The target is thiamine-phosphate pyrophosphorylase from Pseudomonadota.

Target sequence: MAVRHPISARALPTLWLMTDERMGEGLWAALAALPRGSGVVFRHFATPEAARIATFNRIAKLARRRGLVLVKPGGDRQPVRLGAAHSVREGMAARRAGADAVLVSPVYPTRTHPGARALGPIRAAQIARAVGLPAIALGGVTAHRFRLLKRLGFAGWAAIDGLTPRSAATD

Starting minibinder sequence: DREDDANIIARLTEFFRRNFDDPELAERFEAQAEVLFELARELSGGADSIADLPDDVYEQFKDALAGLMEEFLEEVE

Predicted complex (target, then binder):
């Protein structure tokens, strides 16, 4: 059996969309707006299993047509194994578990997690450097903010609200 | 009081050295804290010292250093 690694087959996506149920029908507009080669992280954890499978399959068909890299966290045989890092310790654990890249979060304050304290770009970049994997910045990151984060060594960024039309995504 | 912070990395490193019987802990803290300053320099366009950081970058550096302290203190608990 050949293990498919997106880094060896394709470049790691720079832009990632984190999907969830709150996007509603805005999900499809957000997916359609993604540049070719972008990543999609399928989350939808509160969705019943049959509906999750149906939604995932529909996104997968779109992703193939649009040239998107679709990842289901915790799933087997993923094109990119993404770890989470809120600290150096967590990111190193993800590396030891075989992650190909880490989502470093939350970099900036977000409405999605109002009680969580943001790392800030300096701490987030330090975490990324210490872990030594390609790092994707998550949490309040926009295209504008990513220009600075890229200078600090981030390989990419991810958003929930930053790509979705304001009327389709609240918080 | 930013001048008082010119030695903050050294002072915090010495705190770890004096309070925990783990010399590698202090060395790892210092190395990571120096990376925080390097990144702050990059954000500021090349400040020569902590005291020279622009105000917004200086506050970000202090927040980052506090977060690093918290992580290291959790490690020893």
């Amino acid at each position: 059996m050949a293990v498919r690694h997106p880094i060896s087959a394709r470049a790691l996506p720079t832009l990632w969309l984190m999907t969830d149920e709150r996007m509603g029908e805005g999900l499809w507009a957000a997916l359609a707006a993604l540049p070719r080669g972008s990543g999609v992280v399928f989350r939808h954890f509160a969705t019943p299993e049959a509906a999750r499978i149906a939604t995932f399959n529909r996104i997968a068909k779109l992703a193939r047509r649009r040239g998107l890299v679709l990842v289901k966290p915790g799933g087997d045989r993923q094109p990119v194994r993404l770890g989470a890092a809120h600290s150096v310790r967590e990111g190193m654990a993800a590396r030891r578990a075989g992650a190909d890249a880490v989502l470093v979060s939350p970099v900036y304050p977000t409405r999605t997690h109002p009680g969580a304290r943001a790392l800030g770009p300096i701490r987030a970049a330090q975490i990324a450097r210490a872990v030594g994997l390609p790092a994707i910045a998550l949490g309040g990151v926009t295209a504008h903010r990513f220009r600075l984060l890229k200078r600090l060594g981030f390989a990419g960024w991810a958003a929930i609200d930053g790509l979705t039309p304001r009327s389709a995504a609240t918080d | 009081d930013r001048e008082d912070d010119a030695n903050i990395i050294a002072r915090l490193t010495e705190f770890f050295r004096r309070n925990f019987d783990d010399p590698e802990l202090a060395e790892r803290f210092e190395a990571q804290a120096e990376v925080l300053f390097e990144l702050a320099r990059e954000l500021s366009g090349g400040a020569d010292s902590i005291a020279d950081l622009p105000d917004d970058v200086y506050e970000q550096f202090k927040d980052a250093l506090a977060g690093l302290m918290e992580e290291f203190l959790e490690e020893v608990e």

All structures and binding effects here come from computation, not measurement.

## Mutant 1: L68Y

Can we order L68Y without worrying about losing binding?

Result: Yes, binding is predicted to hold steady. Leu68, in binder helix 3, rests against the target's Arg123, and tyrosine does the same, so the larger ring seems to fit without adding much. Elsewhere, binder Glu42 gains contacts with target Arg151 and Leu152, while binder Leu39 leaves target Arg129. The starting design remains our reference, the best design so far.

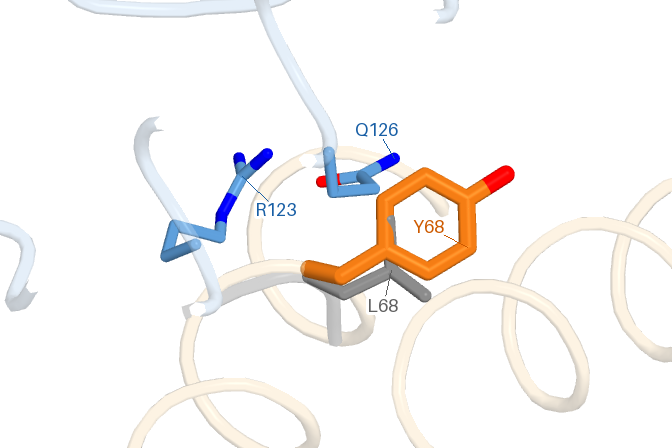
L68Y beside target Arg123 and Gln126, with the old side chain gray, the new one orange and target residues blue. Each close-up shows one of several predicted models, with close polar atoms joined by dashes; the text follows the consensus of the predictions, so the two can differ.

## Mutant 2: L39K/A64D/G67E

Does L39K/A64D/G67E disrupt association with the target?

Result: Yes, predicted association is severely disrupted. In the reference, Leu39 of helix 2 lies against target Ala125, Gln126, Arg129 and Leu152. On binder helix 3, Ala64 meets target Ile122 and Arg123, and Gly67 grazes that arginine. The mutant cannot be placed reliably. Burying new charges is a plausible cause, though we cannot single out one substitution.

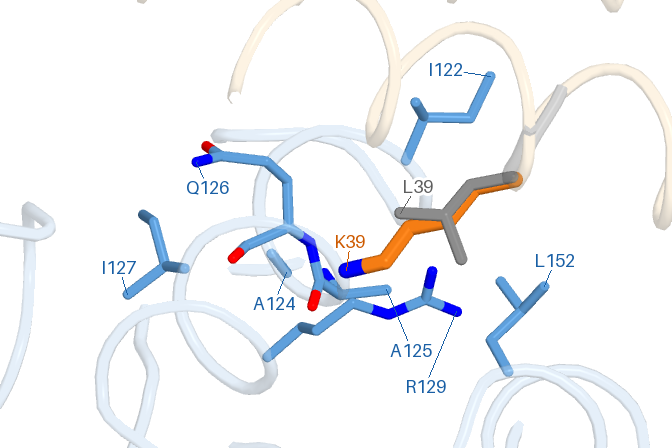
L39K laid onto the reference pose, near target Ile122, Ala125, Gln126, Arg129 and Leu152.

## Mutant 3: E42D

Briefly: what does E42D do to binding?

Result: Essentially nothing, by prediction. Glu42 in binder helix 2 makes a backbone hydrogen bond to target Arg151, and aspartate keeps it, as we might expect when only the side chain shortens. Binder Glu71 stops packing against target Val88, at no evident cost. The reference stands.

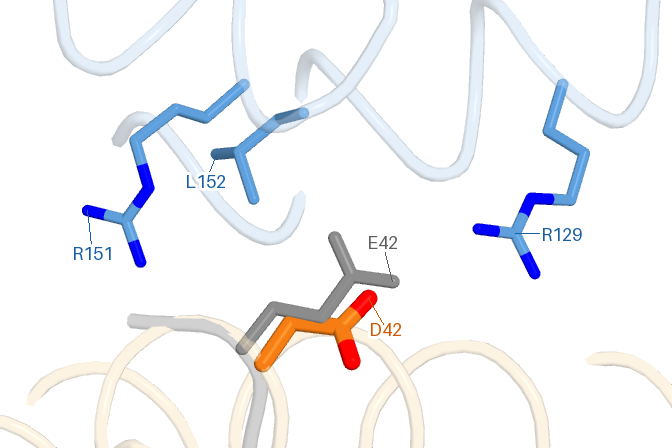
E42D with target Arg129, Arg151 and Leu152.

## Mutant 4: A40D/L68F/E71Y

Does A40D/L68F/E71Y undermine what the reference already does well?

Result: Yes, predicted binding falls sharply, and no dependable pose emerges. In the reference, Glu71 of helix 3 hydrogen-bonds to the backbone of target Val88 and Arg89 and forms a salt bridge with target Arg123. Tyrosine lacks the charge for that bridge. But the mutant also puts an acid at binder Ala40, at the edge of target Ile122, and enlarges binder Leu68, so the blame may be shared.

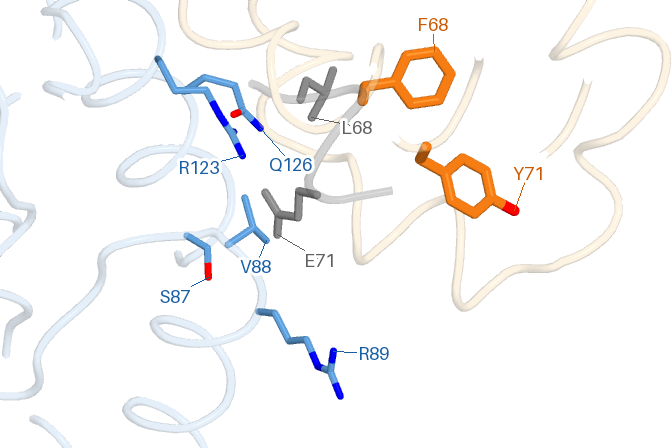
L68F/E71Y laid onto the reference pose, near target Val88, Arg89, Arg123 and Gln126.

## Mutant 5: E71I

Is the E71I mutant worse at binding than the reference?

Result: Yes, it is predicted to be far worse, with no reliable placement on the target. This time binder Glu71 changes alone. An isoleucine side chain can neither accept hydrogen bonds from the target's backbone nor pair with its Arg123, which suggests that this design leans heavily on those polar contacts.

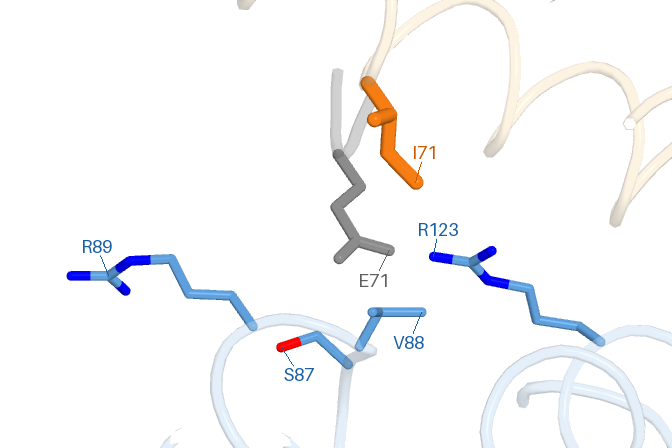
E71I with target Ser87, Val88, Arg89 and Arg123.

## Mutant 6: E42L

Can we order E42L without fear of losing binding?

Result: Yes, binding is expected to improve. Binder Leu42 keeps the backbone hydrogen bond to target Arg151 and adds packing against target Leu152. A nonpolar side chain probably suits that neighbor better than either acid does. The gain comes even though binder Leu39 loses touch with target Arg129, and binder Leu68 with target Arg123. We carry E42L forward in the new reference.

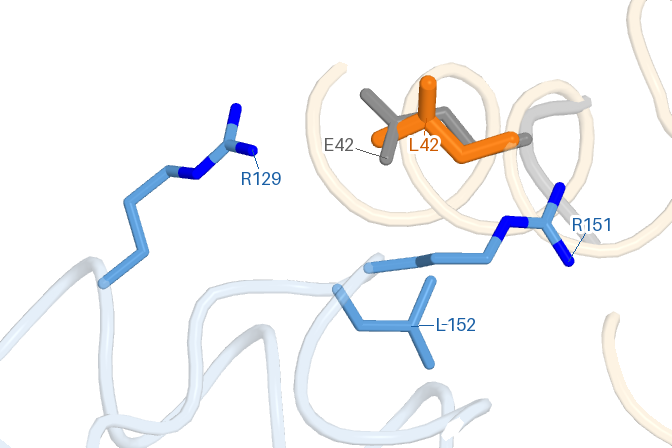
E42L with target Arg129, Arg151 and Leu152.

## Mutant 7: V35I

Does V35I disrupt the binder's association with the target?

Result: No, modelled association is about the same. Val35 in binder helix 2 leans on target Gln126 and Arg129, and isoleucine reaches the same pair. The extra carbon apparently finds nothing new to cover, and we keep valine.

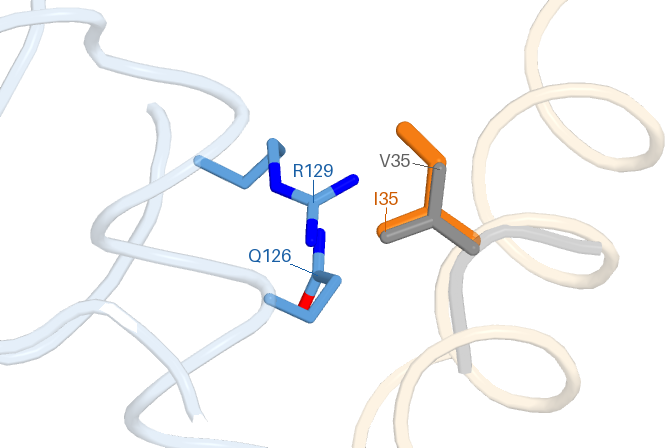
V35I with target Gln126 and Arg129.

## Mutant 8: L36A/E71Y/E75R

In brief: how does L36A/E71Y/E75R affect binding?

Result: It greatly impairs predicted binding, leaving no trustworthy pose. Alanine trims binder Leu36, which covers target Ile122 and Gln126 from helix 2. Tyrosine removes the carboxylate of binder Glu71. Binder Glu75, which only brushes target Arg89, turns positive and could repel it. Losing Glu71 is a natural suspect after E71I, but all three could contribute.

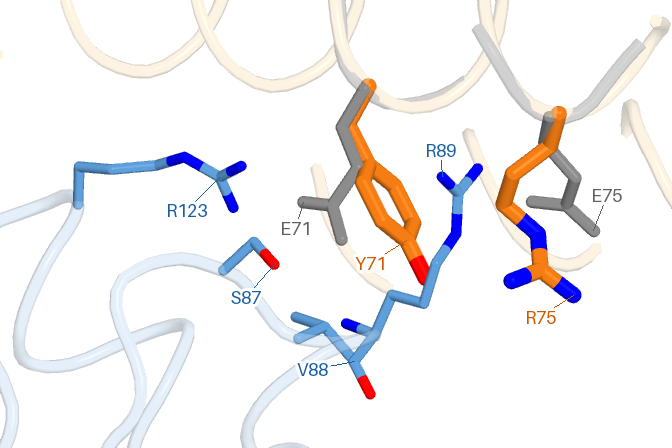
E71Y/E75R laid onto the reference pose, near target Ser87, Val88, Arg89 and Arg123.

## Mutant 9: L39D/L42F/E71V

Does L39D/L42F/E71V undermine the strengths of the reference?

Result: No, it keeps pace in predicted binding. Binder Asp39 gives up leucine's contacts with target Ala125 and Gln126, but touches target Ile122 and Leu152 and forms a salt bridge with Arg129. Binder Phe42 loses the backbone hydrogen bond and spreads over target Leu148, Arg151 and Leu152. Binder Val71 retains only the packing against target Val88.

Other contacts shift too. Binder Asp63 pairs with target Arg117, while binder Gln32 and Val35 release target Gln126, and binder Glu38 loses its bridge to target Arg129. So Glu71 can be replaced in this setting, perhaps because the new contacts compensate. None of these substitutions is carried forward.

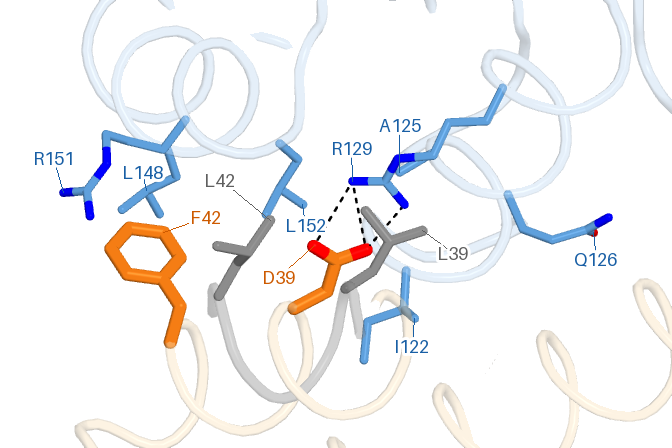
L39D/L42F near target Ile122, Arg129, Leu148, Arg151 and Leu152.

## Mutant 10: L43F

Is the L43F mutant a poorer binder than the reference?

Result: Yes, it is predicted to be much poorer. Leu43 in binder helix 2 sits against target Ile122 and Leu148. Phenylalanine keeps the target's Leu148 and reaches its Pro121 and Leu152, but leaves Ile122. Binder Val35 also loses target Gln126, and binder Glu70 loses its salt bridge with target Arg117. The ring may be too bulky here, nudging both helices out of place.

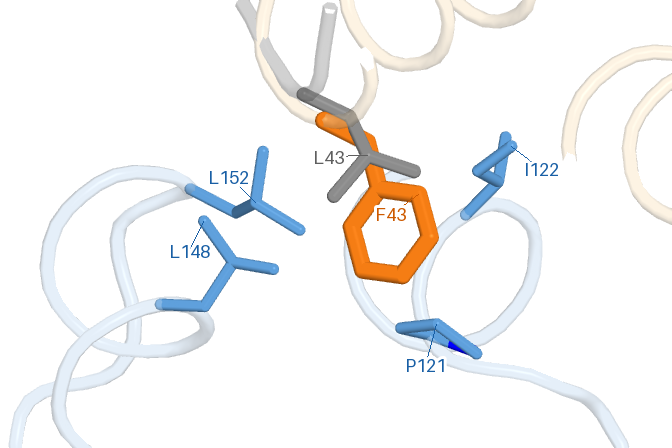
L43F with target Pro121, Ile122, Leu148 and Leu152.

## Mutant 11: E71N

Can we order E71N and count on keeping binding?

Result: No, predicted binding drops steeply, and the pose becomes uncertain. Asparagine is polar, but it is uncharged and shorter than binder Glu71. It cannot form the salt bridge with target Arg123 and may fall short of the backbone at target Val88 and Arg89. Without other changes to compensate, polarity alone seems insufficient.

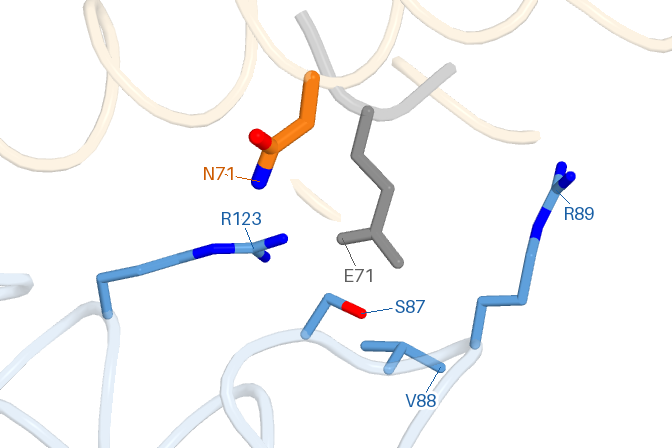
E71N with target Ser87, Val88, Arg89 and Arg123.

## Mutant 12: L43I

Does L43I disrupt association with the target?

Result: No, it is predicted to promote association. Binder Ile43 keeps both of leucine's target partners, Ile122 and Leu148, and adds Leu152. Isoleucine is the same size as leucine but branches closer to the backbone. Set beside phenylalanine, it suggests that this nonpolar patch rewards shape over bulk. L43I joins E42L in the reference.

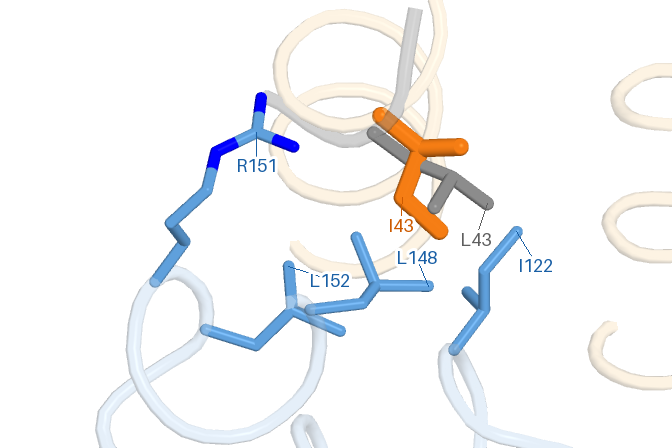
L43I with target Ile122, Leu148, Arg151 and Leu152.

## Mutant 13: Q60D

Briefly: what does Q60D mean for binding?

Result: It impairs predicted binding. Gln60 in binder helix 3 only skims target Pro121 and Ile122, whereas aspartate packs against both, and binder Leu39 gains contact with target Leu152. However, binder Glu71 loses its hydrogen bonds to the backbone of target Val88 and Arg89. That loss, or a charge pressed against nonpolar residues, may outweigh the added packing. We keep glutamine.

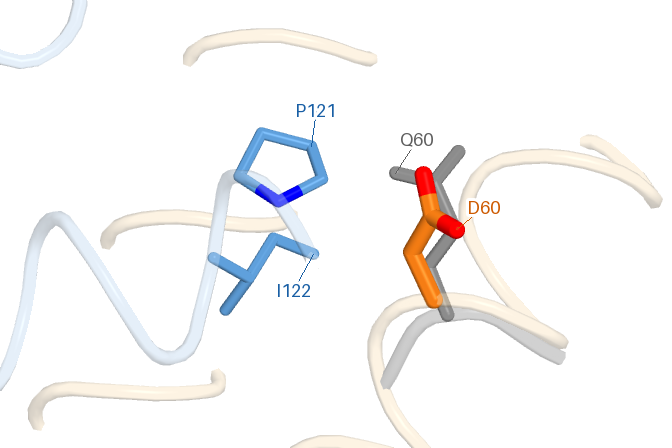
Q60D with target Pro121 and Ile122.

## Mutant 14: L39K/A64D/G67D

Does L39K/A64D/G67D undercut what the reference does well?

Result: Yes, computed binding is far weaker, with no convincing pose. Binder Gly67 lies at the fringe of target Arg117 and Arg123, where an acid might look attractive. Yet, as in mutant 2, binder Lys39 would bring positive charge near target Arg129, and binder Asp64 would crowd target Ile122. Either could be costly, but their effects are not separated.

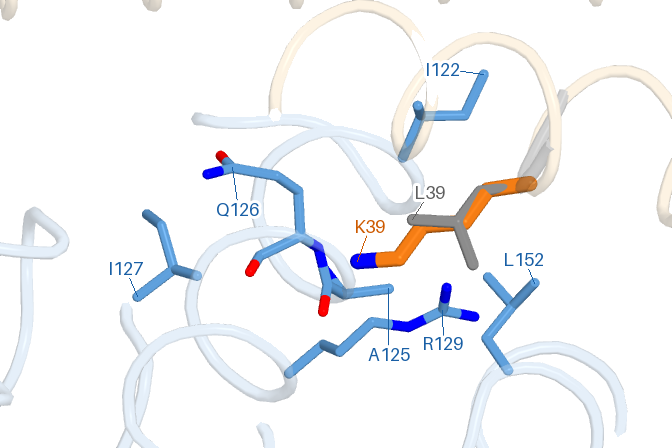
L39K laid onto the reference pose, among target Ile122, Ala125, Gln126, Ile127, Arg129 and Leu152.

## Mutant 15: D1S/L39F/M69F

Is the D1S/L39F/M69F mutant worse at binding than the reference?

Result: No, it is predicted to be better. In the reference, Leu39 touches target Ala125 and Gln126. Phenylalanine keeps both and extends to target Arg129 and Leu152. Binder positions 1, in a loop, and 69, in helix 3, make no lasting target contact before or after. The ring's wider reach is the most visible explanation, but L39F is not tested alone, and the others could act through the binder's fold. All three enter the reference.

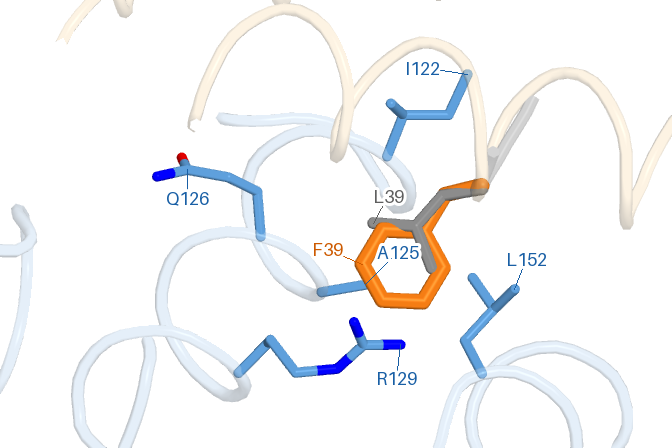
L39F with target Ile122, Ala125, Gln126, Arg129 and Leu152.

## Mutant 16: A64L

Can we order A64L without putting binding at risk?

Result: No, binding is expected to fall a long way. Binder Ala64 tucks its methyl group against target Ile122 and Arg123, and with leucine there the binder has no well-defined placement. Since leucine is also nonpolar, the likely problem is lack of room. Alanine stays.

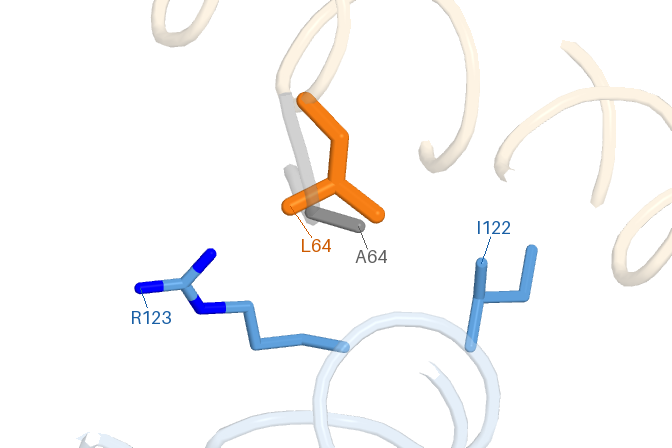
A64L with target Ile122 and Arg123.

## What does this target want from a binder?

The best design overall carries D1S/L39F/E42L/L43I/M69F. It is predicted to bind far better than the starting design, with a confidently modelled interface.

Final sequence: SREDDANIIARLTEFFRRNFDDPELAERFEAQAEVLFEFARLISGGADSIADLPDDVYEQFKDALAGLFEEFLEEVE

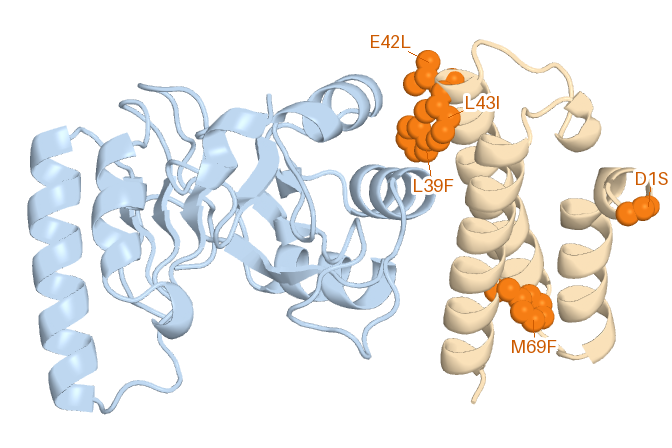
The whole final complex, with the target pale blue, the binder pale orange and the side chains that differ from the start as orange spheres.

The predictions favor a nonpolar face on binder helix 2, where Leu36, Phe39, Leu42 and Ile43 together cover target Ile122, Ala125, Leu148 and Leu152. Leucine at 42 and isoleucine at 43 each help as single substitutions, while phenylalanine at 39 is supported only as part of a group. Position 35 accepts valine or isoleucine. Alongside this face, binder Gln32 hydrogen-bonds to target Gln126, and binder Glu38 pairs with target Arg129.

On binder helix 3, they favor a small alanine at 64, leucine or tyrosine at 68, and glutamates facing the target's arginines. Binder Glu70 pairs with target Arg117, and binder Glu71 links target Arg123 with the backbone of target Val88 and Arg89.

They argue against added bulk at binder positions 43 and 64, aspartate at 60, and lysine at 39 combined with acids at 64 and 67. They also favor keeping Glu71, whose replacement is tolerated here only when positions 39 and 42 change with it.